# Side-chain swaps in an antibody Fv against 8-oxo-dGTP diphosphatase

Target, 8-oxo-dGTP diphosphatase from Bacteroidota: MQSAIRVTCAIIFENKQVLCAQRSKNMSHPLLWEFPGGKIEERETESACIIREIKEELNIEINILERLESHYHTYPQKKEIELIPFICGYKSGNFKLKEHKEIRWVPICEIDQLDWAAADIPIMKFILNKYCSLQKISK

Starting Fv, numbered sequentially along each chain: VH: QVQLVQSGAEVKKPGASVKVSCKGSGYTFTGYFIHWVRQAPGQRLEWIGEIDPGDGETKYNQKFKGRVTLTVDISASTAYMELSSLRSEDTAVYYCARSMFIPIFDIWGQGTLVTVSS VL: DVVMTQSPLSLPVTPGEPASISCRSSQSLVDDYGFNKLNWYLQKPGQSPQLLIYGASNRASGVPDRFSGSGSGTDFTLKISRVEAEDVGVYYCMQYFDTPYTFGQGTKVEIK

Computed backbone of the complex, before any changes:
């Protein structure tokens, strides 16, 4: 039996804002929003993977602060994905987009206003529910 | 130039209350928790509690619950700590510090000496 | 409450020599994913505390690489590879695994 494809993602926080990345028109699931990350390579740890992927995709350095529970998602006619989220902080560097169309710092309470890739929706909702102010119940 | 600037030193009698202010500047005030930590003479640092300026939610060290109240004035970018029923053992330097939701205190205020004379 | 115990409590050092400070917690500070909920702060004479290390081993911004943190679970160490005069002060470990967040007694580093 094939195990799930293991994919890391980074939830990068600054000033109660989250860094969100828009997929380019040439990527699968084009123009949808995601938390940046990628597949774990052979003999690569989860932590090494997310640091490498963020450097490759965004040209920045991050600090990993916490690992959240994995979320599982299956796209039609695809293998199951284990999406492995990390809470991260921005450390250094100047953003340079390699593949994404856009990055945006989005207030936590507004992240549900973006059009998210289906695999990312459960994590986005978890972040919204856990870290948005209690006074913003309409979200 | 992110900074936290606290109010000046206070001298109080036992049984009184004190209210210390902590004004944030150079960053988005509602984006960070404000924590309060005290240090009595010759003693270790002691965490008092935290407040989320975005919603006013608080968390207190049970040692101080019932005597401490944390509040914010968002329009003034200022957090407040009020400690009531003061005792001589409450003589300490009181610090504010900020963190994101993980309690890593990256910026601290300069401290406020509160002296409770017997 | 989680009790944090530092040793030594006083550490006289000669400039240019290494220093090592131990911090032990009364319960494990590591989560199921291997993250240790421990920070180190330095309080220089007459100043407020400043962050040195977070998550047991990550240097904060602007902290020289002569400072390093290590350890896991209940045992943690801060090392200064070559002590400089500006490194004098009191070093505190702090746990954030459980509330209330608690600090060690402090280790006073001074030039002998």
């Amino acid at each position: 039996m094939q195990s799930a494809i293991r994919v890391t993602c980074a939830i990068i926080f600054e000033n109660k804002q989250v860094l969100c990345a828009q997929r380019s028109k040439n990527m699968s699931h084009p123009l949808l929003w995601e938390f940046p990350g990628g597949k774990i390579e052979e003999r690569e740890t989860e932590s090494a993977c997310i640091i490498r992927e963020i450097k490759e995709e965004l040209n920045i350095e991050i600090n990993i602060l916490e690992r959240l529970e994995s979320h599982y998602h299956t796209y039609p006619q695809k293998k199951e994905i284990e999406l492995i989220p990390f809470i991260c902080g921005y450390k250094s560097g100047n953003f340079k987009l390699k593949e994404h169309k856009e990055i945006r710092w989005v207030p936590i309470c507004e992240i549900d206003q973006l059009d998210w890739a289906a695999a990312d929706i459960p994590i986005m909702k978890f972040i919204l529910n856990k870290y948005c102010s209690l006074q913003k119940i309409s979200k | 130039q992110v900074q936290l600037v606290q109010s000046g030193a206070e001298v109080k009698k036992p049984g009184a209350s004190v209210k210390v202010s902590c004004k944030g500047s150079g960053y988005t005030f509602t984006g960070y928790f404000i924590h309060w930590v005290r240090q009595a003479p010759g003693q270790r640092l002691e965490w008092i509690g935290e407040i989320d300026p975005g919603d006013g939610e608080t968390k207190y060290n049970q040692k101080f619950k019932g005597r401490v109240t944390l509040t914010v004035d968002i329009s003034a970018s200022t957090a407040y700590m009020e400690l009531s029923s003061l005792r001589s053992e409450d003589t300490a330097v009181y610090y504010c510090a900020r963190s994101m939701f993980i309690p890593i205190f990256d910026i601290w205020g300069q401290g406020t000496l509160v002296t409770v004379s017997s | 409450d989680v009790v944090m115990t530092q040793s030594p409590l006083s550490l006289p050092v000669t400039p240019g020599e290494p220093a090592s400070i131990s911090c032990r917690s009364s319960q494990s500070l590591v989560d199921d994913y291997g993250f240790n909920k421990l920070n180190w702060y330095l309080q220089k004479p007459g100043q407020s505390p400043q962050l040195l290390i977070y998550g047991a081993s990550n240097r904060a911004s602007g902290v020289p690489d002569r400072f390093s943190g290590s350890g896991s679970g209940t045992d943690f160490t801060l090392k200064i590879s070559r002590v400089e005069a500006e490194d004098v002060g009191v070093y505190y470990c702090m746990q954030y695994f459980d509330t209330p967040y608690t600090f060690g007694q402090g280790t006073k580093v001074e030039i002998k």

All structures and binding outcomes here are computed rather than measured.

## Light-chain F35I

With light-chain F35I, would the binder hold the target more firmly?

Prediction: No, less firmly. In CDR-L1, Phe35 lies against target Ile64, Leu65, Glu66, Arg67 and Phe86. The mutant cannot be placed reliably, which suggests that the starting design needs the broad ring. That design remains the incumbent.

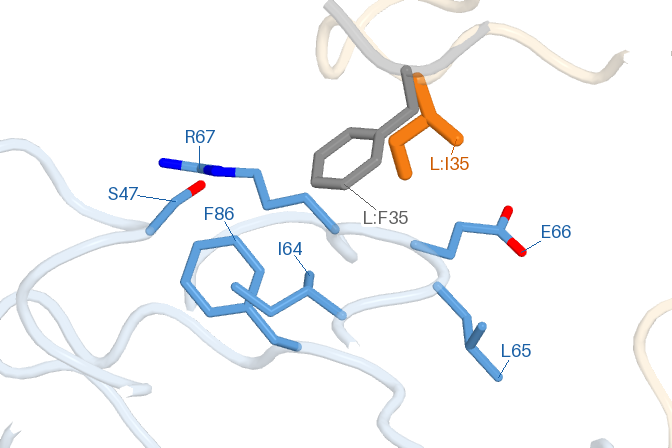
Light-chain F35I overlaid on the incumbent's pose, with the old side chain gray, the new orange, and target residues including Leu65 and Phe86 blue. In every panel, a dashed line is a polar contact in that particular model; the text goes by what most predictions agree on, which may be fewer bonds.

## Light-chain F35L

Does light-chain F35L push affinity up or down?

Prediction: Down. Leucine is also hydrophobic and branches farther from the backbone, but it too yields no dependable complex. Hydrophobicity alone apparently cannot replace the flat ring here.

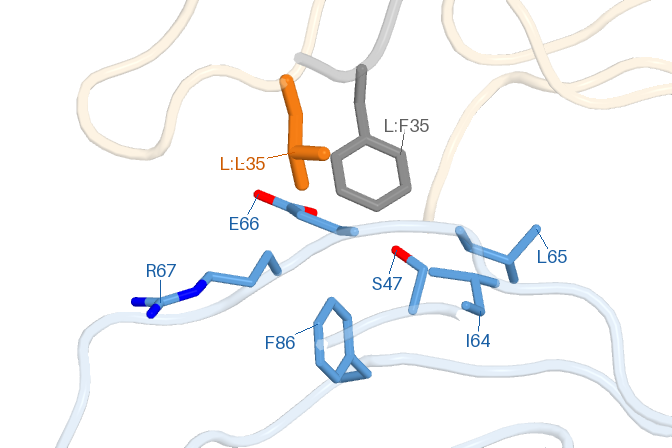
Light-chain F35L beside target Ile64 through Arg67 and Phe86.

## Heavy-chain Y32F

Is the effect of heavy-chain Y32F on affinity positive, negative or null?

Prediction: Negative. Tyr32 in CDR-H1 rests against target Asn15 and hydrogen-bonds to it. Removing just the hydroxyl leaves the docking uncertain, so that bond probably matters at this stage.

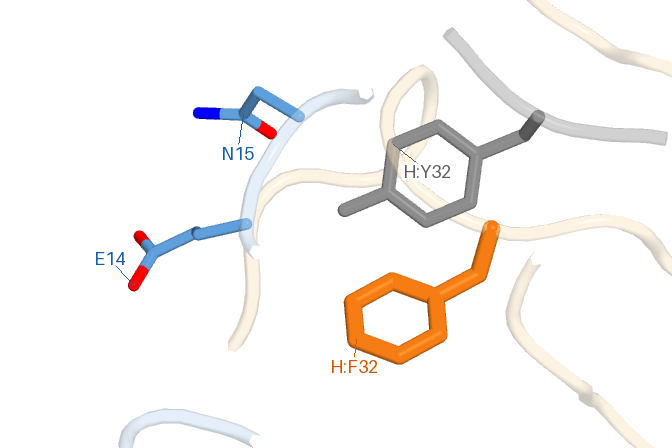
Heavy-chain Y32F beside target Glu14 and Asn15.

## Light-chain Y33E

Would light-chain Y33E give the binder a firmer hold?

Prediction: No, a looser one. Tyr33 in CDR-L1 leans on target Arg67. Glutamate could in principle pair with arginine, but no convincing arrangement emerges. The ring's surface may be worth more than an opposite charge.

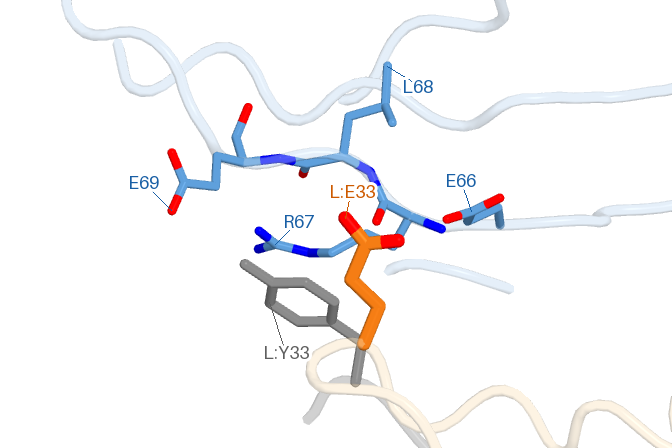
Light-chain Y33E overlaid on the incumbent's pose near target Glu66 through Glu69.

## Heavy-chain G31V

Which way does heavy-chain G31V move affinity?

Prediction: Down. Gly31 in CDR-H1 only grazes target Asn15 and Lys16. With valine the Fv has no trustworthy placement, perhaps because a branched side chain crowds or reshapes the loop.

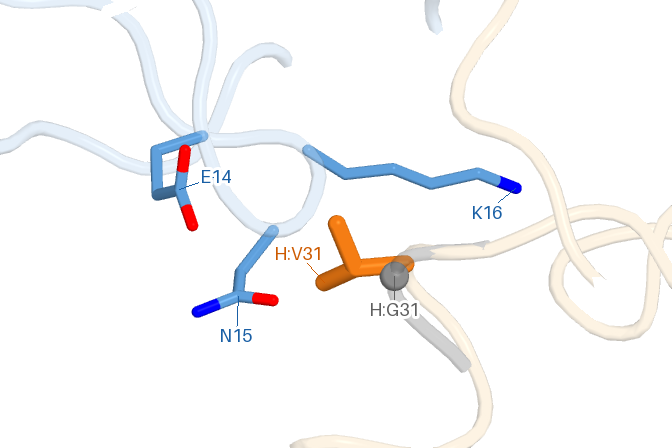
Heavy-chain G31V overlaid on the incumbent's pose near target Glu14, Asn15 and Lys16.

## Light-chain F35W

Does light-chain F35W have a positive, negative or null effect on affinity?

Prediction: Negative. Tryptophan keeps an aromatic face, yet the model cannot settle on a complex. Its double ring may be too bulky for the target patch that phenylalanine covers.

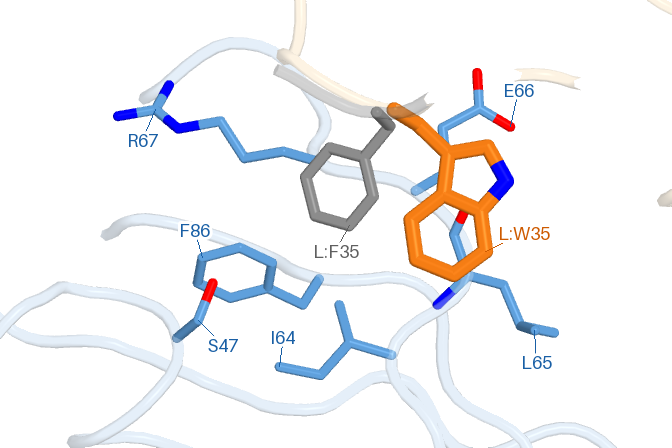
Light-chain F35W overlaid on the incumbent's pose near target Ile64 through Arg67 and Phe86.

## Heavy-chain M100D

Carrying heavy-chain M100D, would the binder grip more firmly?

Prediction: Yes, more firmly. Met100 in CDR-H3 sits against target Phe13 and Glu14, whereas aspartate only skims Phe13 through Lys16. Elsewhere, heavy-chain Thr28 gains a hydrogen bond to target Asn15. That bond may contribute, and a short acid may suit the surroundings of target Lys16, though it forms no salt bridge. This mutant becomes the incumbent.

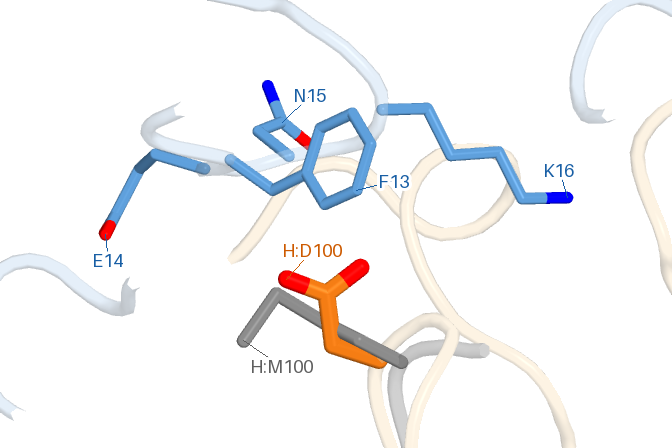
Heavy-chain M100D beside target Phe13 through Lys16.

## Light-chain F35I on the M100D background

With heavy-chain Asp100 in place, does light-chain F35I send affinity up or down?

Prediction: Down, by a wide margin. Removing the ring that covers target Ile64 through Arg67 again leaves the binding mode unresolved. Heavy-chain M100D does not appear to compensate.

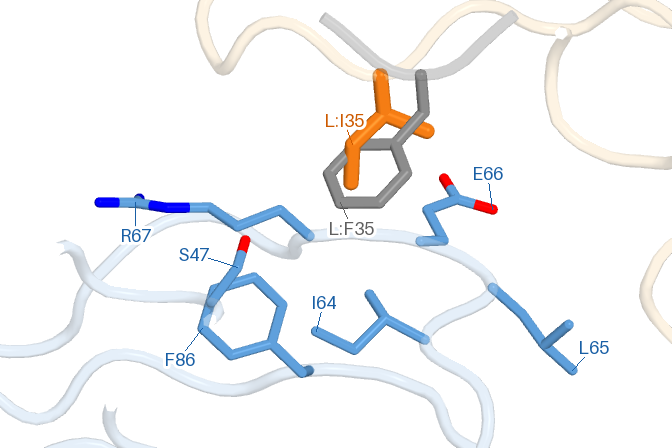
Light-chain F35I beside target Ile64 through Arg67 and Phe86.

## Heavy-chain G54E

Is heavy-chain G54E positive, negative or null for affinity?

Prediction: Positive. Gly54 in CDR-H2 hardly reaches target Lys16 and Gln135. Glutamate forms a salt bridge with Lys16 and a hydrogen bond to target Ser133. Linking two target loops through one side chain plausibly explains the gain, and the swap joins the incumbent.

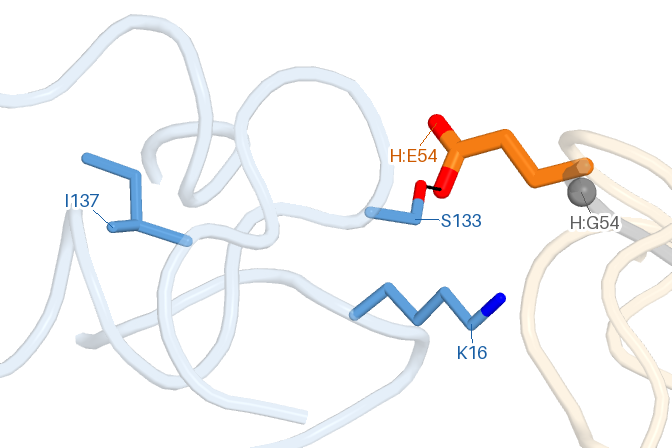
Heavy-chain G54E beside target Lys16, Ser133 and Ile137.

## Light-chain F35I on the M100D/G54E background

Added to heavy-chain M100D/G54E, would light-chain F35I make the binder hold more firmly?

Prediction: No, about as firmly as before. Isoleucine merely brushes target Ile64 through Arg67, where phenylalanine fits closely. The new heavy-chain Glu54 contacts may make the ring less essential, so the cost of a swap can depend on its background. The incumbent keeps Phe35.

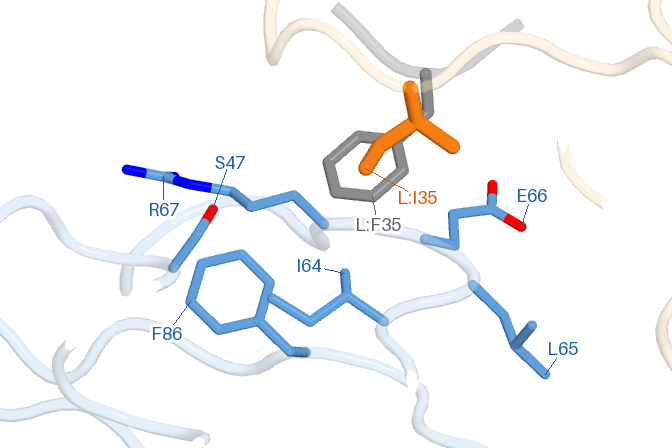
Light-chain F35I with target Ser47, Ile64 through Arg67 and Phe86.

## Heavy-chain G31A

Would you expect heavy-chain G31A to push affinity up or down?

Prediction: Sharply down. Alanine presses against target Asn15 and Lys16, which glycine scarcely meets. Heavy-chain Tyr32 regains a hydrogen bond to Asn15. Heavy-chain Glu54 gains packing and a salt bridge with target Lys136 but loses its bond to target Ser133, and heavy-chain Asp55 stops resting on that serine.

The Ser133 losses may outweigh the gains, though the contacts do not settle this. Since valine also fares badly, the loop may need glycine's flexibility.

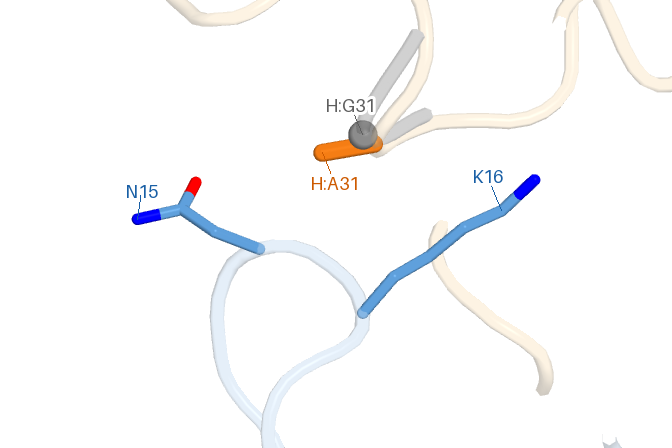
Heavy-chain G31A beside target Asn15 and Lys16.

## Heavy-chain F101I

Is the affinity effect of heavy-chain F101I positive, negative or null?

Prediction: Strongly negative. Phe101 in CDR-H3 nestles among target Phe13, Lys16, Ile108 and Tyr131. Isoleucine keeps only Phe13 and Tyr131, and heavy-chain Glu54 loses its hydrogen bond to target Ser133. The smaller side chain seems unable to span this largely hydrophobic site.

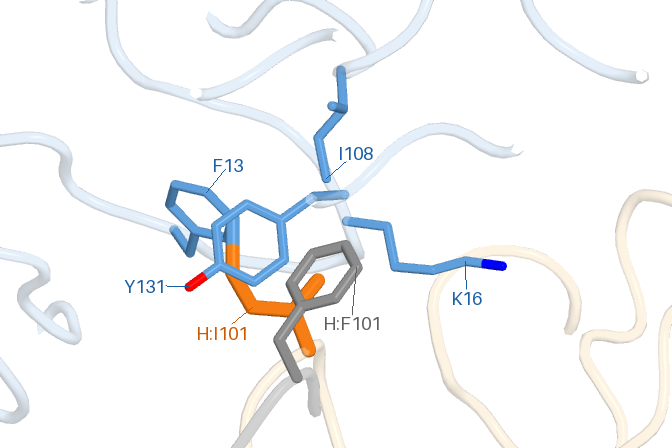
Heavy-chain F101I among target Phe13, Lys16, Ile108 and Tyr131.

## Light-chain K37N

Would the binder hold on more tightly with light-chain K37N?

Prediction: No, far less tightly. Lys37 in CDR-L1 forms a salt bridge with target Glu66. Asparagine is shorter and neutral, and the mutant finds no credible fit, possibly for want of that charge pairing.

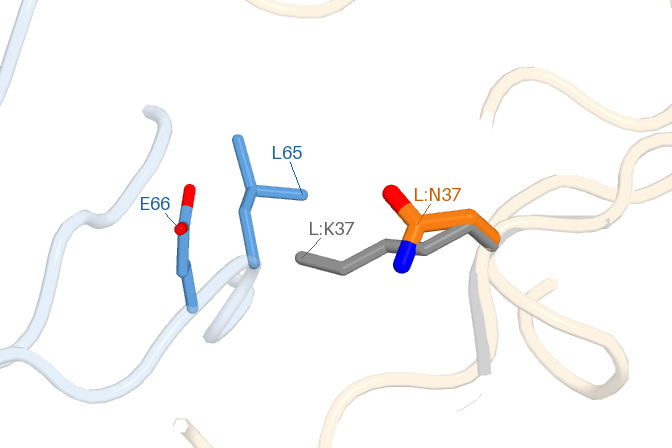
Light-chain K37N overlaid on the incumbent's pose near target Leu65 and Glu66.

## Light-chain Y33D

Does affinity go up or down with light-chain Y33D?

Prediction: Far down. Tyr33 now lies against target Arg67 and Leu68, and with aspartate the complex is poorly defined. Both acids tried here sacrifice the ring, and both may be repelled by target Glu66 and Glu69.

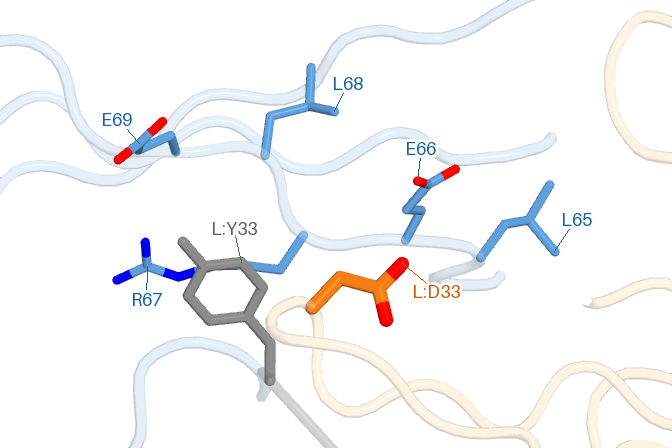
Light-chain Y33D overlaid on the incumbent's pose near target Leu65 through Glu69.

## Heavy-chain D55S

Is the change in affinity from heavy-chain D55S positive, negative or null?

Prediction: Positive. Asp55 in CDR-H2 rests on target Ser133, while serine makes only glancing contact. Its heavy-chain neighbours gain instead: Asp52 hydrogen-bonds to Ser133, and Glu54 settles against target Leu134. A small neutral residue may ease crowding or repulsion in this acidic loop. The swap is carried forward.

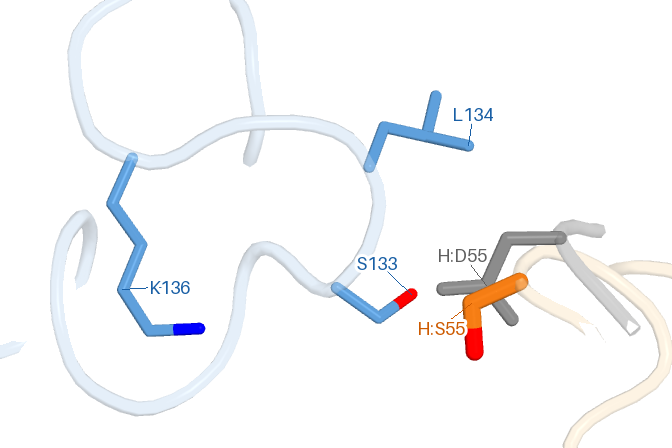
Heavy-chain D55S beside target Ser133, Leu134 and Lys136.

## Heavy-chain F101V

With heavy-chain F101V, would the hold on the target be firmer?

Prediction: No, much weaker. Valine is smaller even than isoleucine and gives no reliable complex. It probably cannot fill the space between target Phe13, Lys16, Ile108 and Tyr131.

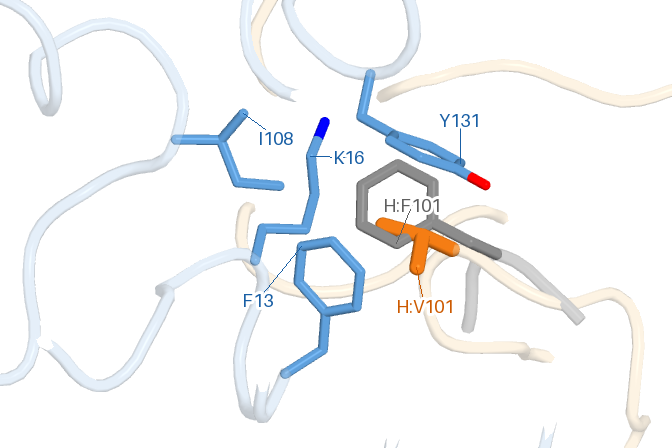
Heavy-chain F101V among target Phe13, Lys16, Ile108 and Tyr131.

## What this target wants from a binder

The best design is heavy-chain M100D/G54E/D55S, with the light chain unchanged. It is predicted to bind far better than the start, with moderate confidence in the modelled interface.

Final Fv: VH: QVQLVQSGAEVKKPGASVKVSCKGSGYTFTGYFIHWVRQAPGQRLEWIGEIDPESGETKYNQKFKGRVTLTVDISASTAYMELSSLRSEDTAVYYCARSDFIPIFDIWGQGTLVTVSS VL: DVVMTQSPLSLPVTPGEPASISCRSSQSLVDDYGFNKLNWYLQKPGQSPQLLIYGASNRASGVPDRFSGSGSGTDFTLKISRVEAEDVGVYYCMQYFDTPYTFGQGTKVEIK

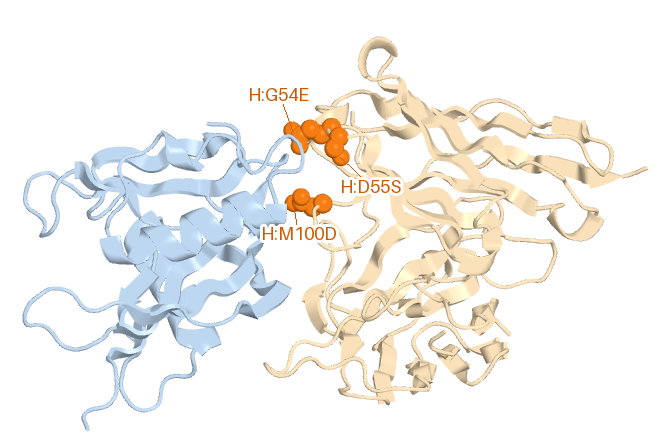
The final complex, with the target pale blue, the binder pale orange and heavy-chain M100D/G54E/D55S as orange spheres.

On the heavy chain, the predictions favor acids at 52 and 54 to engage target Lys16 and Ser133, a small neutral serine at 55, and aspartate over methionine at 100. They also favor the Phe101 ring among target Phe13, Ile108 and Tyr131, and Tyr32 against target Asn15, where heavy-chain Thr28 also rests.

On the light chain, they favor Tyr33 against target Arg67 and Phe35 across target Ile64 through Arg67 and Phe86, although isoleucine is tolerated on the heavy-chain M100D/G54E background. Light-chain Lys37 is preferred to asparagine, even though its salt bridge is not among the final contacts. Light-chain framework Tyr54 meets target Asn63 and Leu65, but no swap tests it.

The predictions argue against shrinking heavy-chain Phe101, adding a side chain at heavy-chain Gly31, removing the hydroxyl of heavy-chain Tyr32, enlarging light-chain Phe35 or putting an acid at light-chain 33. They also suggest judging each swap across the whole interface, since a residue that touches the target less can leave other residues better placed.